# Side-chain edits in a minibinder against a Streptomyces GntR family regulator

The starting design is a 68-residue minibinder that lays two helices across strands and loops of its target, a GntR family transcriptional regulator from Streptomyces.

Target sequence, possibly one domain of the protein: MPEPARVRIEKAVRQRLRDGTYAPGMRLPSEIAFAREFGVSAARIREALLPLKEDGTLYTLGSRGTYVADPGNPRPGEPGSRRNRLDQSLRQRLDDHTYRPLTWLPSLRALAEEFGTSRTTVHTACVALEGEKLLRIVNGVGTFVIHPQKPSARPRAELMPRRSVRGPQQTT

Starting binder sequence: DEGMRRALREMRRRLVAEALGLAAEIDALKEEYGPNPSPEIRREIERLDRMATTAMKYVKMIDRILAQ

Folding the sequences together gives this model.
Amino acid sequence: MPEPARVRIEKAVRQRLRDGTYAPGMRLPSEIAFAREFGVSAARIREALLPLKEDGTLYTLGSRGTYVADPGNPRPGEPGSRRNRLDQSLRQRLDDHTYRPLTWLPSLRALAEEFGTSRTTVHTACVALEGEKLLRIVNGVGTFVIHPQKPSARPRAELMPRRSVRGPQQTT
Amino acid sequence: DEGMRRALREMRRRLVAEALGLAAEIDALKEEYGPNPSPEIRREIERLDRMATTAMKYVKMIDRILAQ
């Protein structure tokens, strides 16, 4: 069975994103232009692009058109621009020890109120910081600020006796 | 009261150290065995995570006491 047109179009657009034809921050061709290119209706183009808008790869700015998301340099009004300000502020506070190492972060609700955003947005920012080992989210308890640890140059094997270990507490 | 508070701070330090050590061990296992480890390794990671979470629950409890 041939693929539905919307699947072919989505794959083509994703390939152009991967190969740089559509760069971060770039405005895409209009739906009418895509419809002409692919020989389909504008509604079909809208359907084909919807998954890319739902996963955050693309976004629409009112009547200005559809853009490629640029998380590193978000356009004013881009979804997530408030989140980027939150991320920058949290990192600054961690770096300058406004949030001291080995203490608890303010609650998600308190941070959401402070930054004028949703708890979901705050949680997502914290998950990103946890992936960088700057925080630890303890489900049902709170979010803990991790003291930066400088790993020794030693192989990880020194951390693994056969039985459970309490990993070394060292910093270097 | 001062003696009790000193003991609680010492216990807090030990619990934080234990939790961070367990987290480091979990990270080491994930790095060595990848995203789809054997059931045995997965169970060990889950065990270590429960131990670390329990330690942090006590840290939170201590912090509530010390904040009074």

Residues numbered above 100 belong to the target, and all others named here belong to the binder. On helix 1, R12 hydrogen-bonds to the backbone of target L102, V16 rests on F144, L20 meets I146, and D27 forms a salt bridge with K133. On helix 2, D49 pairs with target R136, and M56 lies across W104, V138 and F144. K57 touches V141, V59 touches W104, and K60 contacts both while hydrogen-bonding to the V141 backbone. D63 makes a hydrogen bond with W104.

All structures and effects on binding are computed rather than measured. Each step applies its edits to the best design so far.

## Step 1: E32I/E46R

Glutamates on helices 1 and 2 become isoleucine and arginine, respectively. Neither has a steady contact with the target. Predicted affinity rises, and both edits are carried forward. The new side chains also lack steady contacts, but the binder shifts and T53 meets target V138. Direct contacts do not explain the gain, and neither edit can be credited alone.

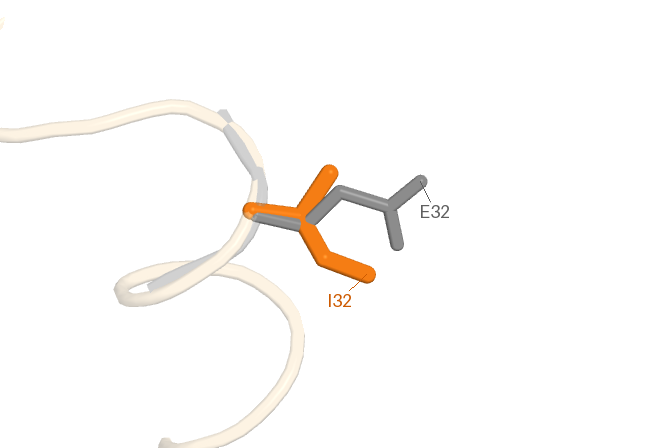
E32I, with the earlier binder laid onto the new pose, the old side chain gray and the new one orange; target residues, blue in other close-ups, are too distant to be drawn. These views use one predicted model apiece and draw its polar contacts as dashes; the discussion ignores those that don't recur across predictions.

## Step 2: V16F/D49W

Aromatic residues replace V16, which rests on target F144, and D49, the salt-bridge partner of R136. The variant ranks far worse and is dropped. It cannot be placed reliably on the target. Tryptophan lacks the charge that attracts R136, and phenylalanine may be too large for the space beside F144.

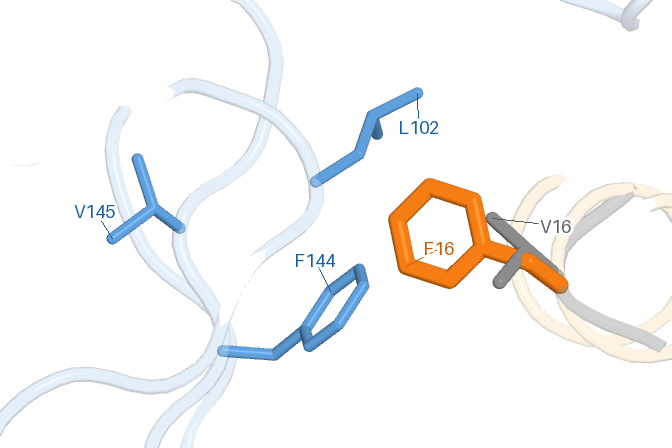
V16F laid onto the earlier pose, with target L102, F144 and V145.

## Step 3: R6H/R13I/D63W

R6 and R13 make no lasting target contact, whereas D63 lies against target W104 and hydrogen-bonds to it. Replacing all three is predicted to diminish binding greatly, and the edits are discarded. No dependable binding mode emerges. A plausible cause is that tryptophan cannot accept a hydrogen bond from the W104 indole as aspartate can, although the arginine edits may also matter.

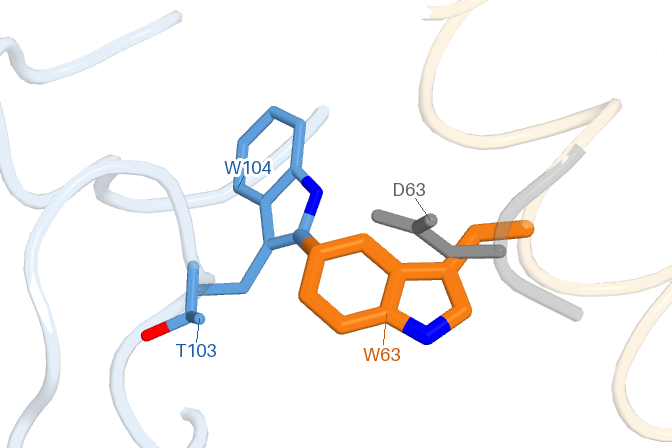
D63W beside target T103 and W104.

## Step 4: D1G/I32E/M56L

The first residue becomes glycine and position 32 returns to glutamate, both at sites without steady target contact. Leucine replaces M56, which covers target W104, V138 and F144. This combination ranks better and becomes the best design so far.

L56 keeps V138 and F144 but touches R136 in place of W104. As the binder shifts, V16 reaches L102, L20 settles on I146, and D49 adds a backbone hydrogen bond with R136. T53 leaves V138, and K60 loses its bond to the V141 backbone. Since G1 and E32 stay out of the interface, leucine may drive the new seating, but its effect is not isolated.

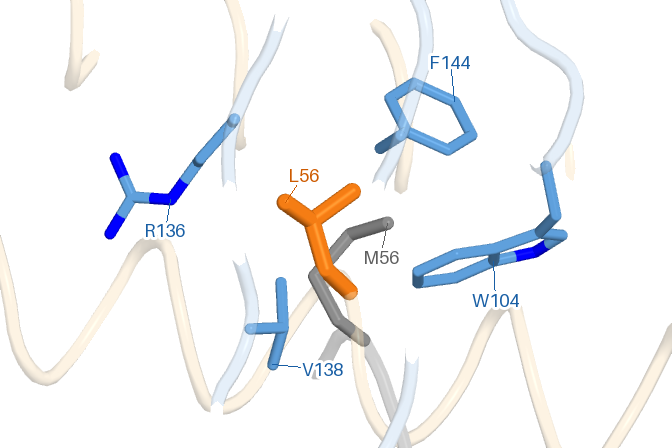
M56L among target W104, R136, V138 and F144.

## Step 5: D49I/D63E

Isoleucine replaces D49, which holds target R136 by a salt bridge and a backbone hydrogen bond. D63, bonded to W104, grows by one methylene. Predicted affinity falls steeply, so neither edit is kept. The binder's position becomes uncertain. The missing charge at 49 could account for this, as could a carboxylate at 63 that overshoots its partner.

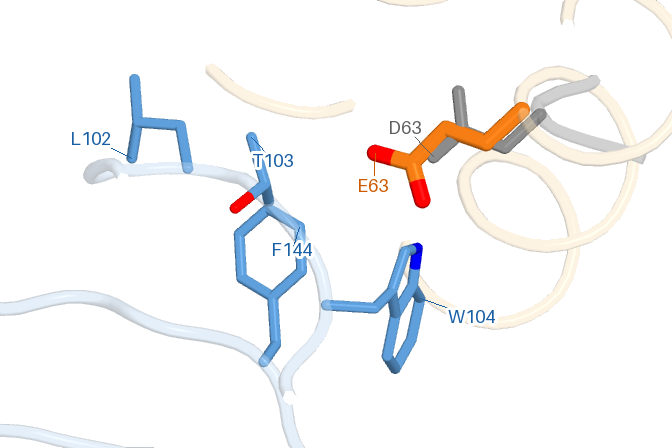
D63E laid onto the earlier pose, with target L102, T103, W104 and F144.

## Step 6: L56I/K57R/K60E

These edits cluster on helix 2, where L56 contacts target R136, V138 and F144, K57 touches V141, and K60 lies against W104 and V141. The result ranks far worse and is set aside. No well-defined complex is predicted. Isoleucine branches next to the backbone and may fit less well than leucine, while glutamate at 60 may bring negative charge near the V141 backbone carbonyl.

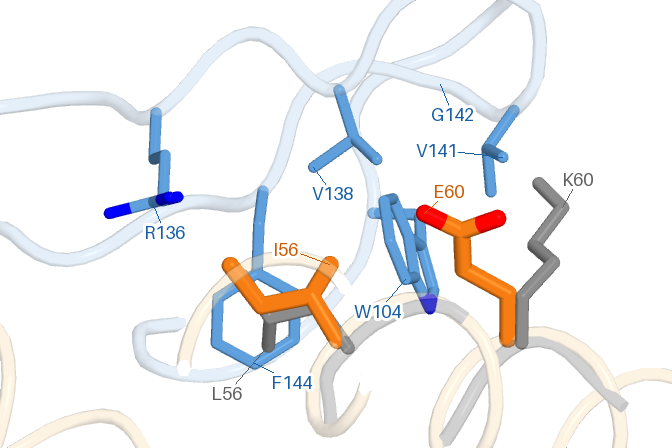
L56I and K60E laid onto the earlier pose, with target W104, R136, V138, V141, G142 and F144.

## Step 7: R12M/L56V

Methionine replaces R12, which bonds to the backbone of target L102, and valine replaces L56 over R136, V138 and F144. A large fall in predicted affinity follows, leaving the best design so far unchanged. The variant has no reliable placement. Methionine cannot supply arginine's hydrogen bond, and valine is probably too short to span the patch beneath it.

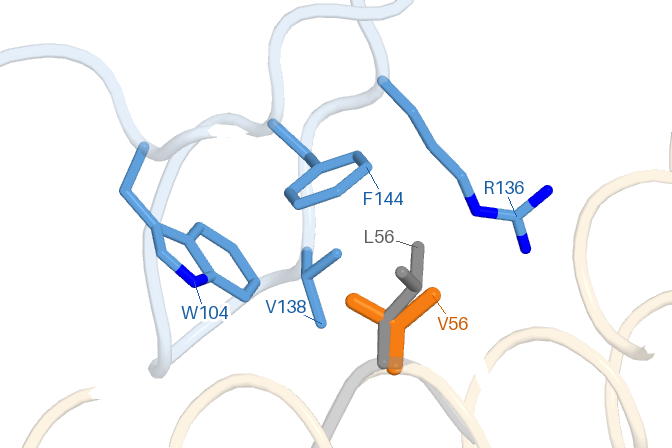
L56V laid onto the earlier pose, with target W104, R136, V138 and F144.

## Step 8: V16I/L56I

Both positions touch target F144, with V16 also meeting L102 and L56 also meeting R136 and V138. With isoleucine at each, the design ranks far worse and is not retained.

In a shifted pose, I16 keeps the same partners, I56 contacts W104, V138 and F144, and K57 gains V138. These contacts do not explain the loss. Side-chain shape around F144 may matter, since touching the same residues does not guarantee an equally good fit.

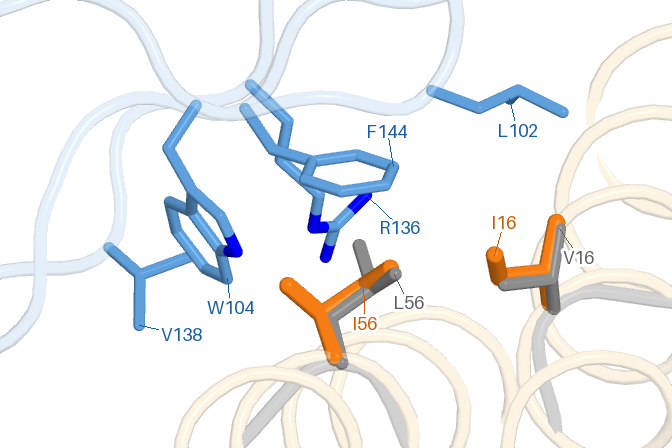
V16I and L56I with target L102, W104, R136, V138 and F144, the earlier binder laid onto the new pose.

## Step 9: D27L/D49Y

D27 lies against target K133 and pairs with its charge, while D49 pairs with R136. Exchanging them for leucine and tyrosine is predicted to diminish binding sharply, so both aspartates stay. The modelled complex is unreliable. Removing two acids that face basic target residues probably costs more than any added nonpolar contact returns.

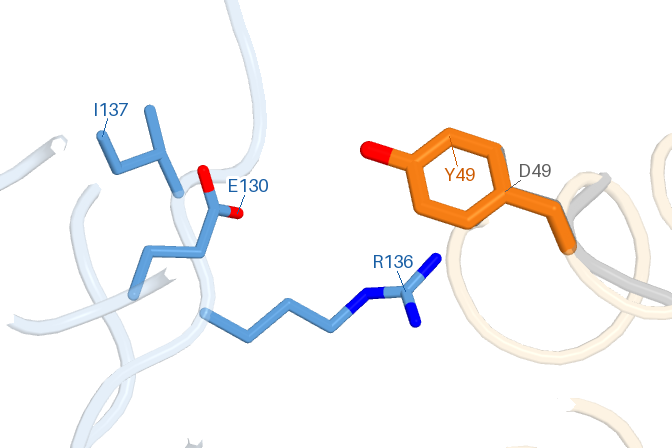
D49Y laid onto the earlier pose, with target E130, R136 and I137.

## Step 10: R12K/A52S

Lysine replaces R12, the donor to the target L102 backbone, and serine replaces A52, which only grazes R136. Predicted affinity falls, and the pair is dropped.

K12 preserves the backbone bond, and S52 forms a hydrogen bond with R136. The binder moves, bringing V59 onto F144 and restoring the bond from K60 to V141. However, D27 loses its packing against K133, and D49 loses its backbone bond with R136. The new interactions apparently fail to make up for those displaced.

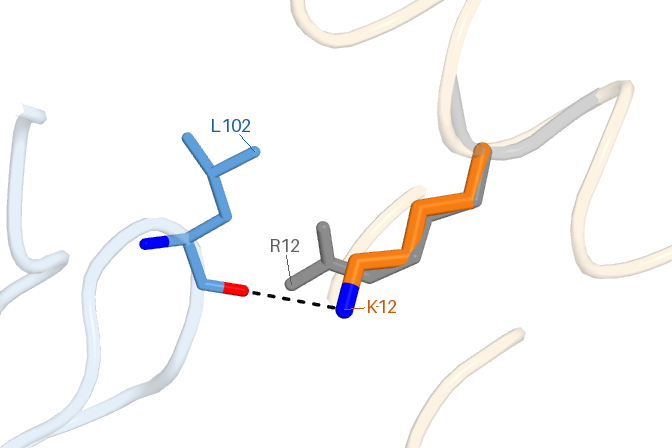
R12K beside target L102, the earlier binder laid onto the new pose.

## Step 11: T53S/V59I/D63E

Each edit adds or removes a single carbon. In the best design so far, T53 hydrogen-bonds to target R136, V59 leans on W104, and D63 bonds to that same tryptophan. The variant ranks far worse, and nothing is carried forward. Its binding mode is unresolved. Enlarging two neighbours of W104 may crowd the ring, though a contribution from T53S cannot be excluded.

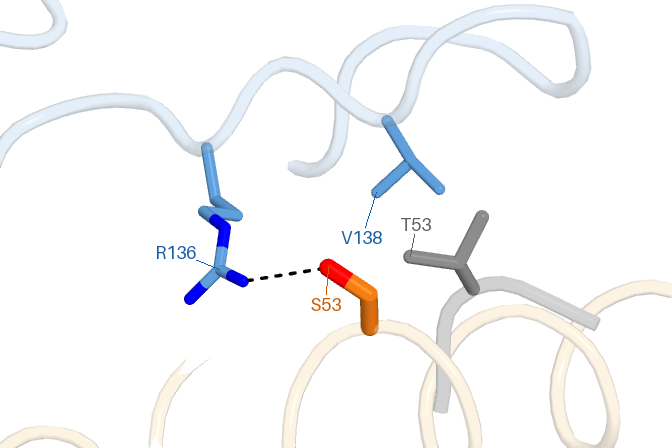
T53S near target R136 and V138.

## Step 12: V16Y/A52S/V59R

V16 sits on target L102 and F144, A52 brushes R136, and V59 contacts W104. Making all three more polar is predicted to diminish binding severely, and the edits are discarded. The binder finds no convincing position. As with phenylalanine in step 2, a ring at 16 may be too bulky, and arginine may be a poor substitute for the compact valine beside W104.

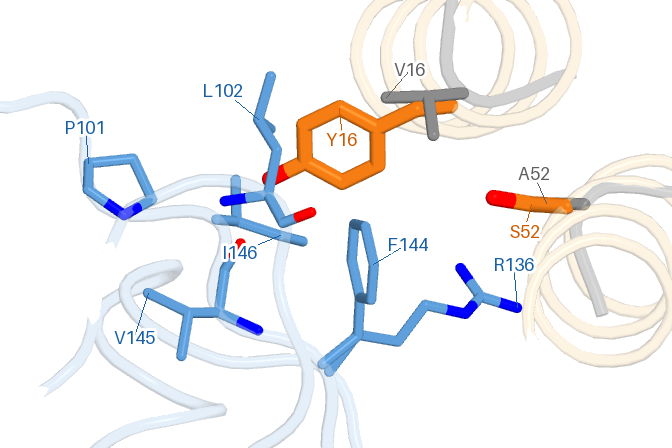
V16Y and A52S laid onto the earlier pose, with target P101, L102, R136, F144, V145 and I146.

## Step 13: V16I/A52K

Isoleucine replaces V16 against target L102 and F144, and lysine replaces A52 at the fringe of R136. Predicted affinity falls a long way, so the best design so far stands.

I16 retains both partners, but K52 puts a positive charge close to R136. The pose shifts, and although K60 regains its V141 bond, the L20–I146 and D27–K133 packing and the D49–R136 backbone bond disappear. Charge repulsion is a likely contributor. V16I may share the cost, as it also accompanies the large loss in step 8.

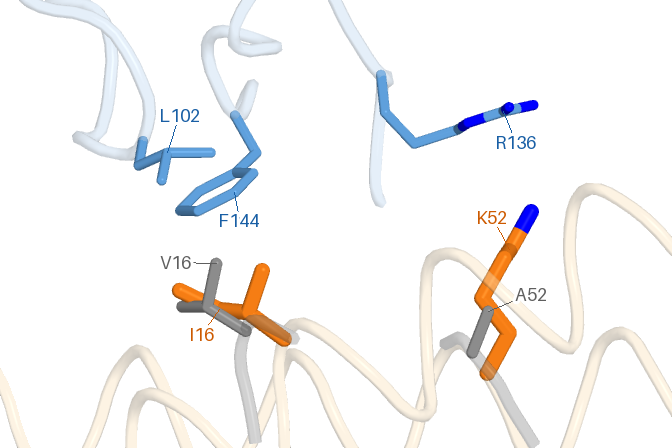
V16I and A52K with target L102, R136 and F144.

## Step 14: L56M/K57F

L56, over target R136, V138 and F144, reverts to methionine, and K57, next to V141, becomes phenylalanine. This design ranks worse and is not kept.

M56 reaches W104 instead of R136, F57 stays on V141, and K60 recovers its backbone bond. The shift removes the V16–L102 and D27–K133 packing and the D49–R136 backbone bond. Part of the rearrangement from step 4 is thus undone, and the phenyl ring, which finds no additional partner, seems to offer too little in return.

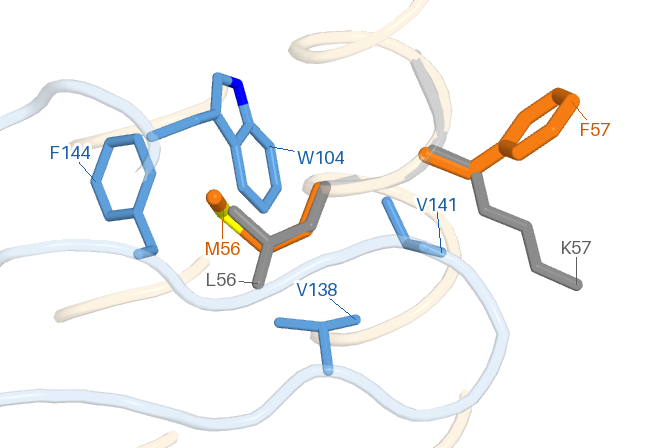
L56M and K57F with target W104, V138, V141 and F144, the earlier binder laid onto the new pose.

## Step 15: R12V/D49N/L56A

These edits alter the R12 bond to target L102, the D49 salt bridge with R136, and the L56 contacts with R136, V138 and F144. Together they rank far worse and are dropped. No trustworthy arrangement is predicted. A hydrogen-bond donor, a negative charge and much of a central nonpolar side chain vanish at once, and any of these losses could be responsible.

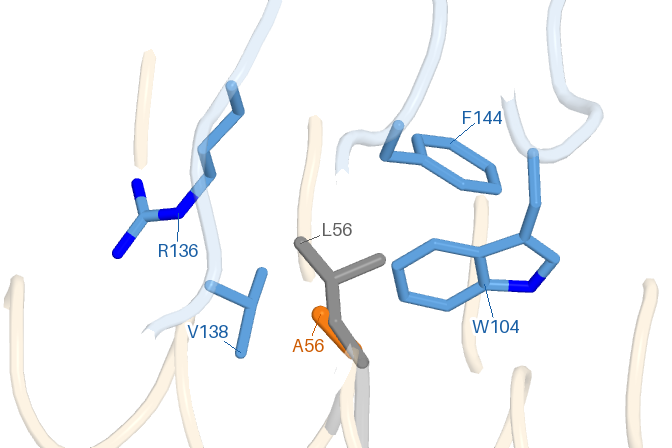
L56A laid onto the earlier pose, with target W104, R136, V138 and F144.

## Step 16: R12Q/K60L/D63E

R12 bonds to the target L102 backbone, K60 lies along W104 and V141, and D63 bonds to W104. With glutamine, leucine and glutamate in their places, predicted affinity falls heavily, and the variant is set aside. Its placement is uncertain. The edits may disturb the reach of the polar groups around the loop bearing L102 and W104. Every variant with D63E fares badly, but that edit is never tested alone.

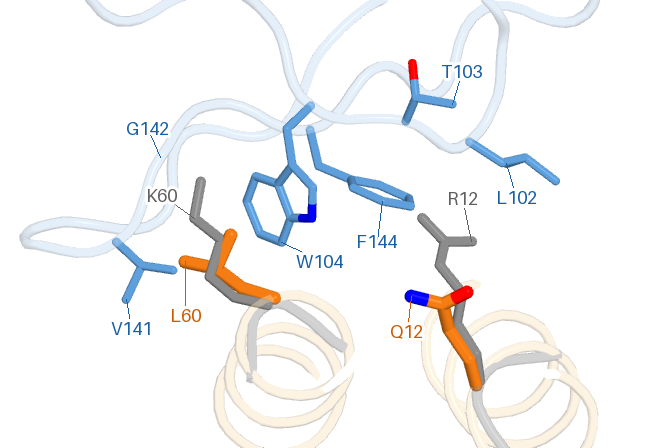
R12Q and K60L laid onto the earlier pose, with target L102, T103, W104, V141, G142 and F144.

## Step 17: A23W/L56M

Tryptophan replaces A23, a helix 1 residue with no steady target contact. Methionine replaces L56, which touches target R136, V138 and F144. The pair is predicted to boost binding, and both edits are kept.

W23 spreads over R136, V138, F144 and I146, while M56 covers W104, V138 and F144. In the shifted pose, D27 switches its salt bridge from K133 to R136, T53 meets V138, and K60 bonds to the V141 backbone. L20 leaves I146, and D49 loses its backbone bond with R136.

L56M also appears in the losing variant of step 14, which points to W23 as the likely source of the gain, although A23W is not tested alone. The two may be complementary, with the indole covering R136 as methionine turns toward W104.

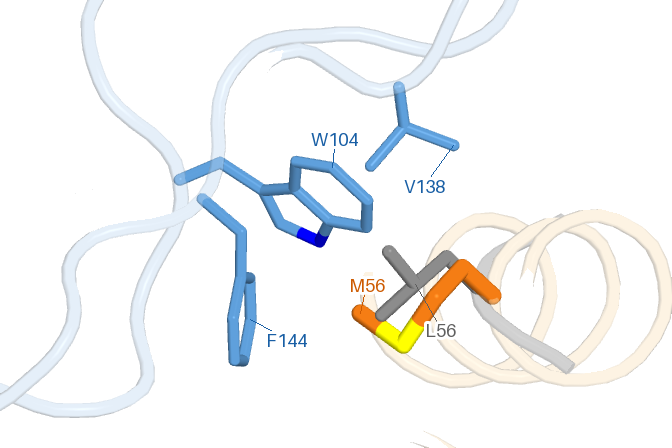
L56M with target W104, V138 and F144, the earlier binder laid onto the new pose.

## The final design: D1G/A23W/E46R

The design from step 17 is the best overall. It ranks far better than the start, and its interface is predicted with confidence. Positions 32 and 56 are back to their original residues. In this complex, binder E18 also touches target M160, and E25 forms a salt bridge with R162.

Final binder sequence: GEGMRRALREMRRRLVAEALGLWAEIDALKEEYGPNPSPEIRREIRRLDRMATTAMKYVKMIDRILAQ

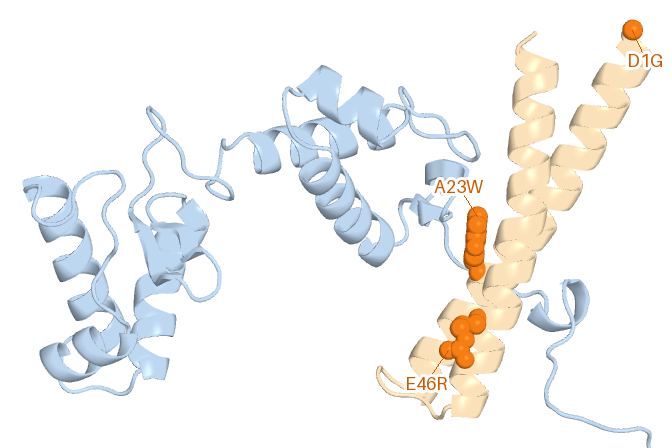
The whole final complex, with the target pale blue, the binder pale orange and the side chains that differ from the start as orange spheres.

## What the predictions favor

Because every step combines edits, preferences at single positions are inferences. The predictions favor broad nonpolar coverage of target W104, V138, F144 and I146. This comes from tryptophan at binder position 23, compact valines at 16 and 59, and methionine at 56, where leucine also serves when 23 is alanine. Added bulk appears most useful where a small residue faces the target without reaching it.

Around this core, the favored designs keep arginine at 12 and lysine at 60 as donors to the target backbone, lysine at 57 against V141, and aspartate at 63 for W104. They also offer R136 an acidic partner, first D49 and finally D27.

The predictions disfavor variants with larger residues at 16 or 59, short or β-branched residues at 56, or a positive charge at 52 beside R136. They likewise argue against removing the acids at 27 and 49 or replacing R12, K60 or D63. Even the conservative R12K and D63E appear only in designs that rank worse.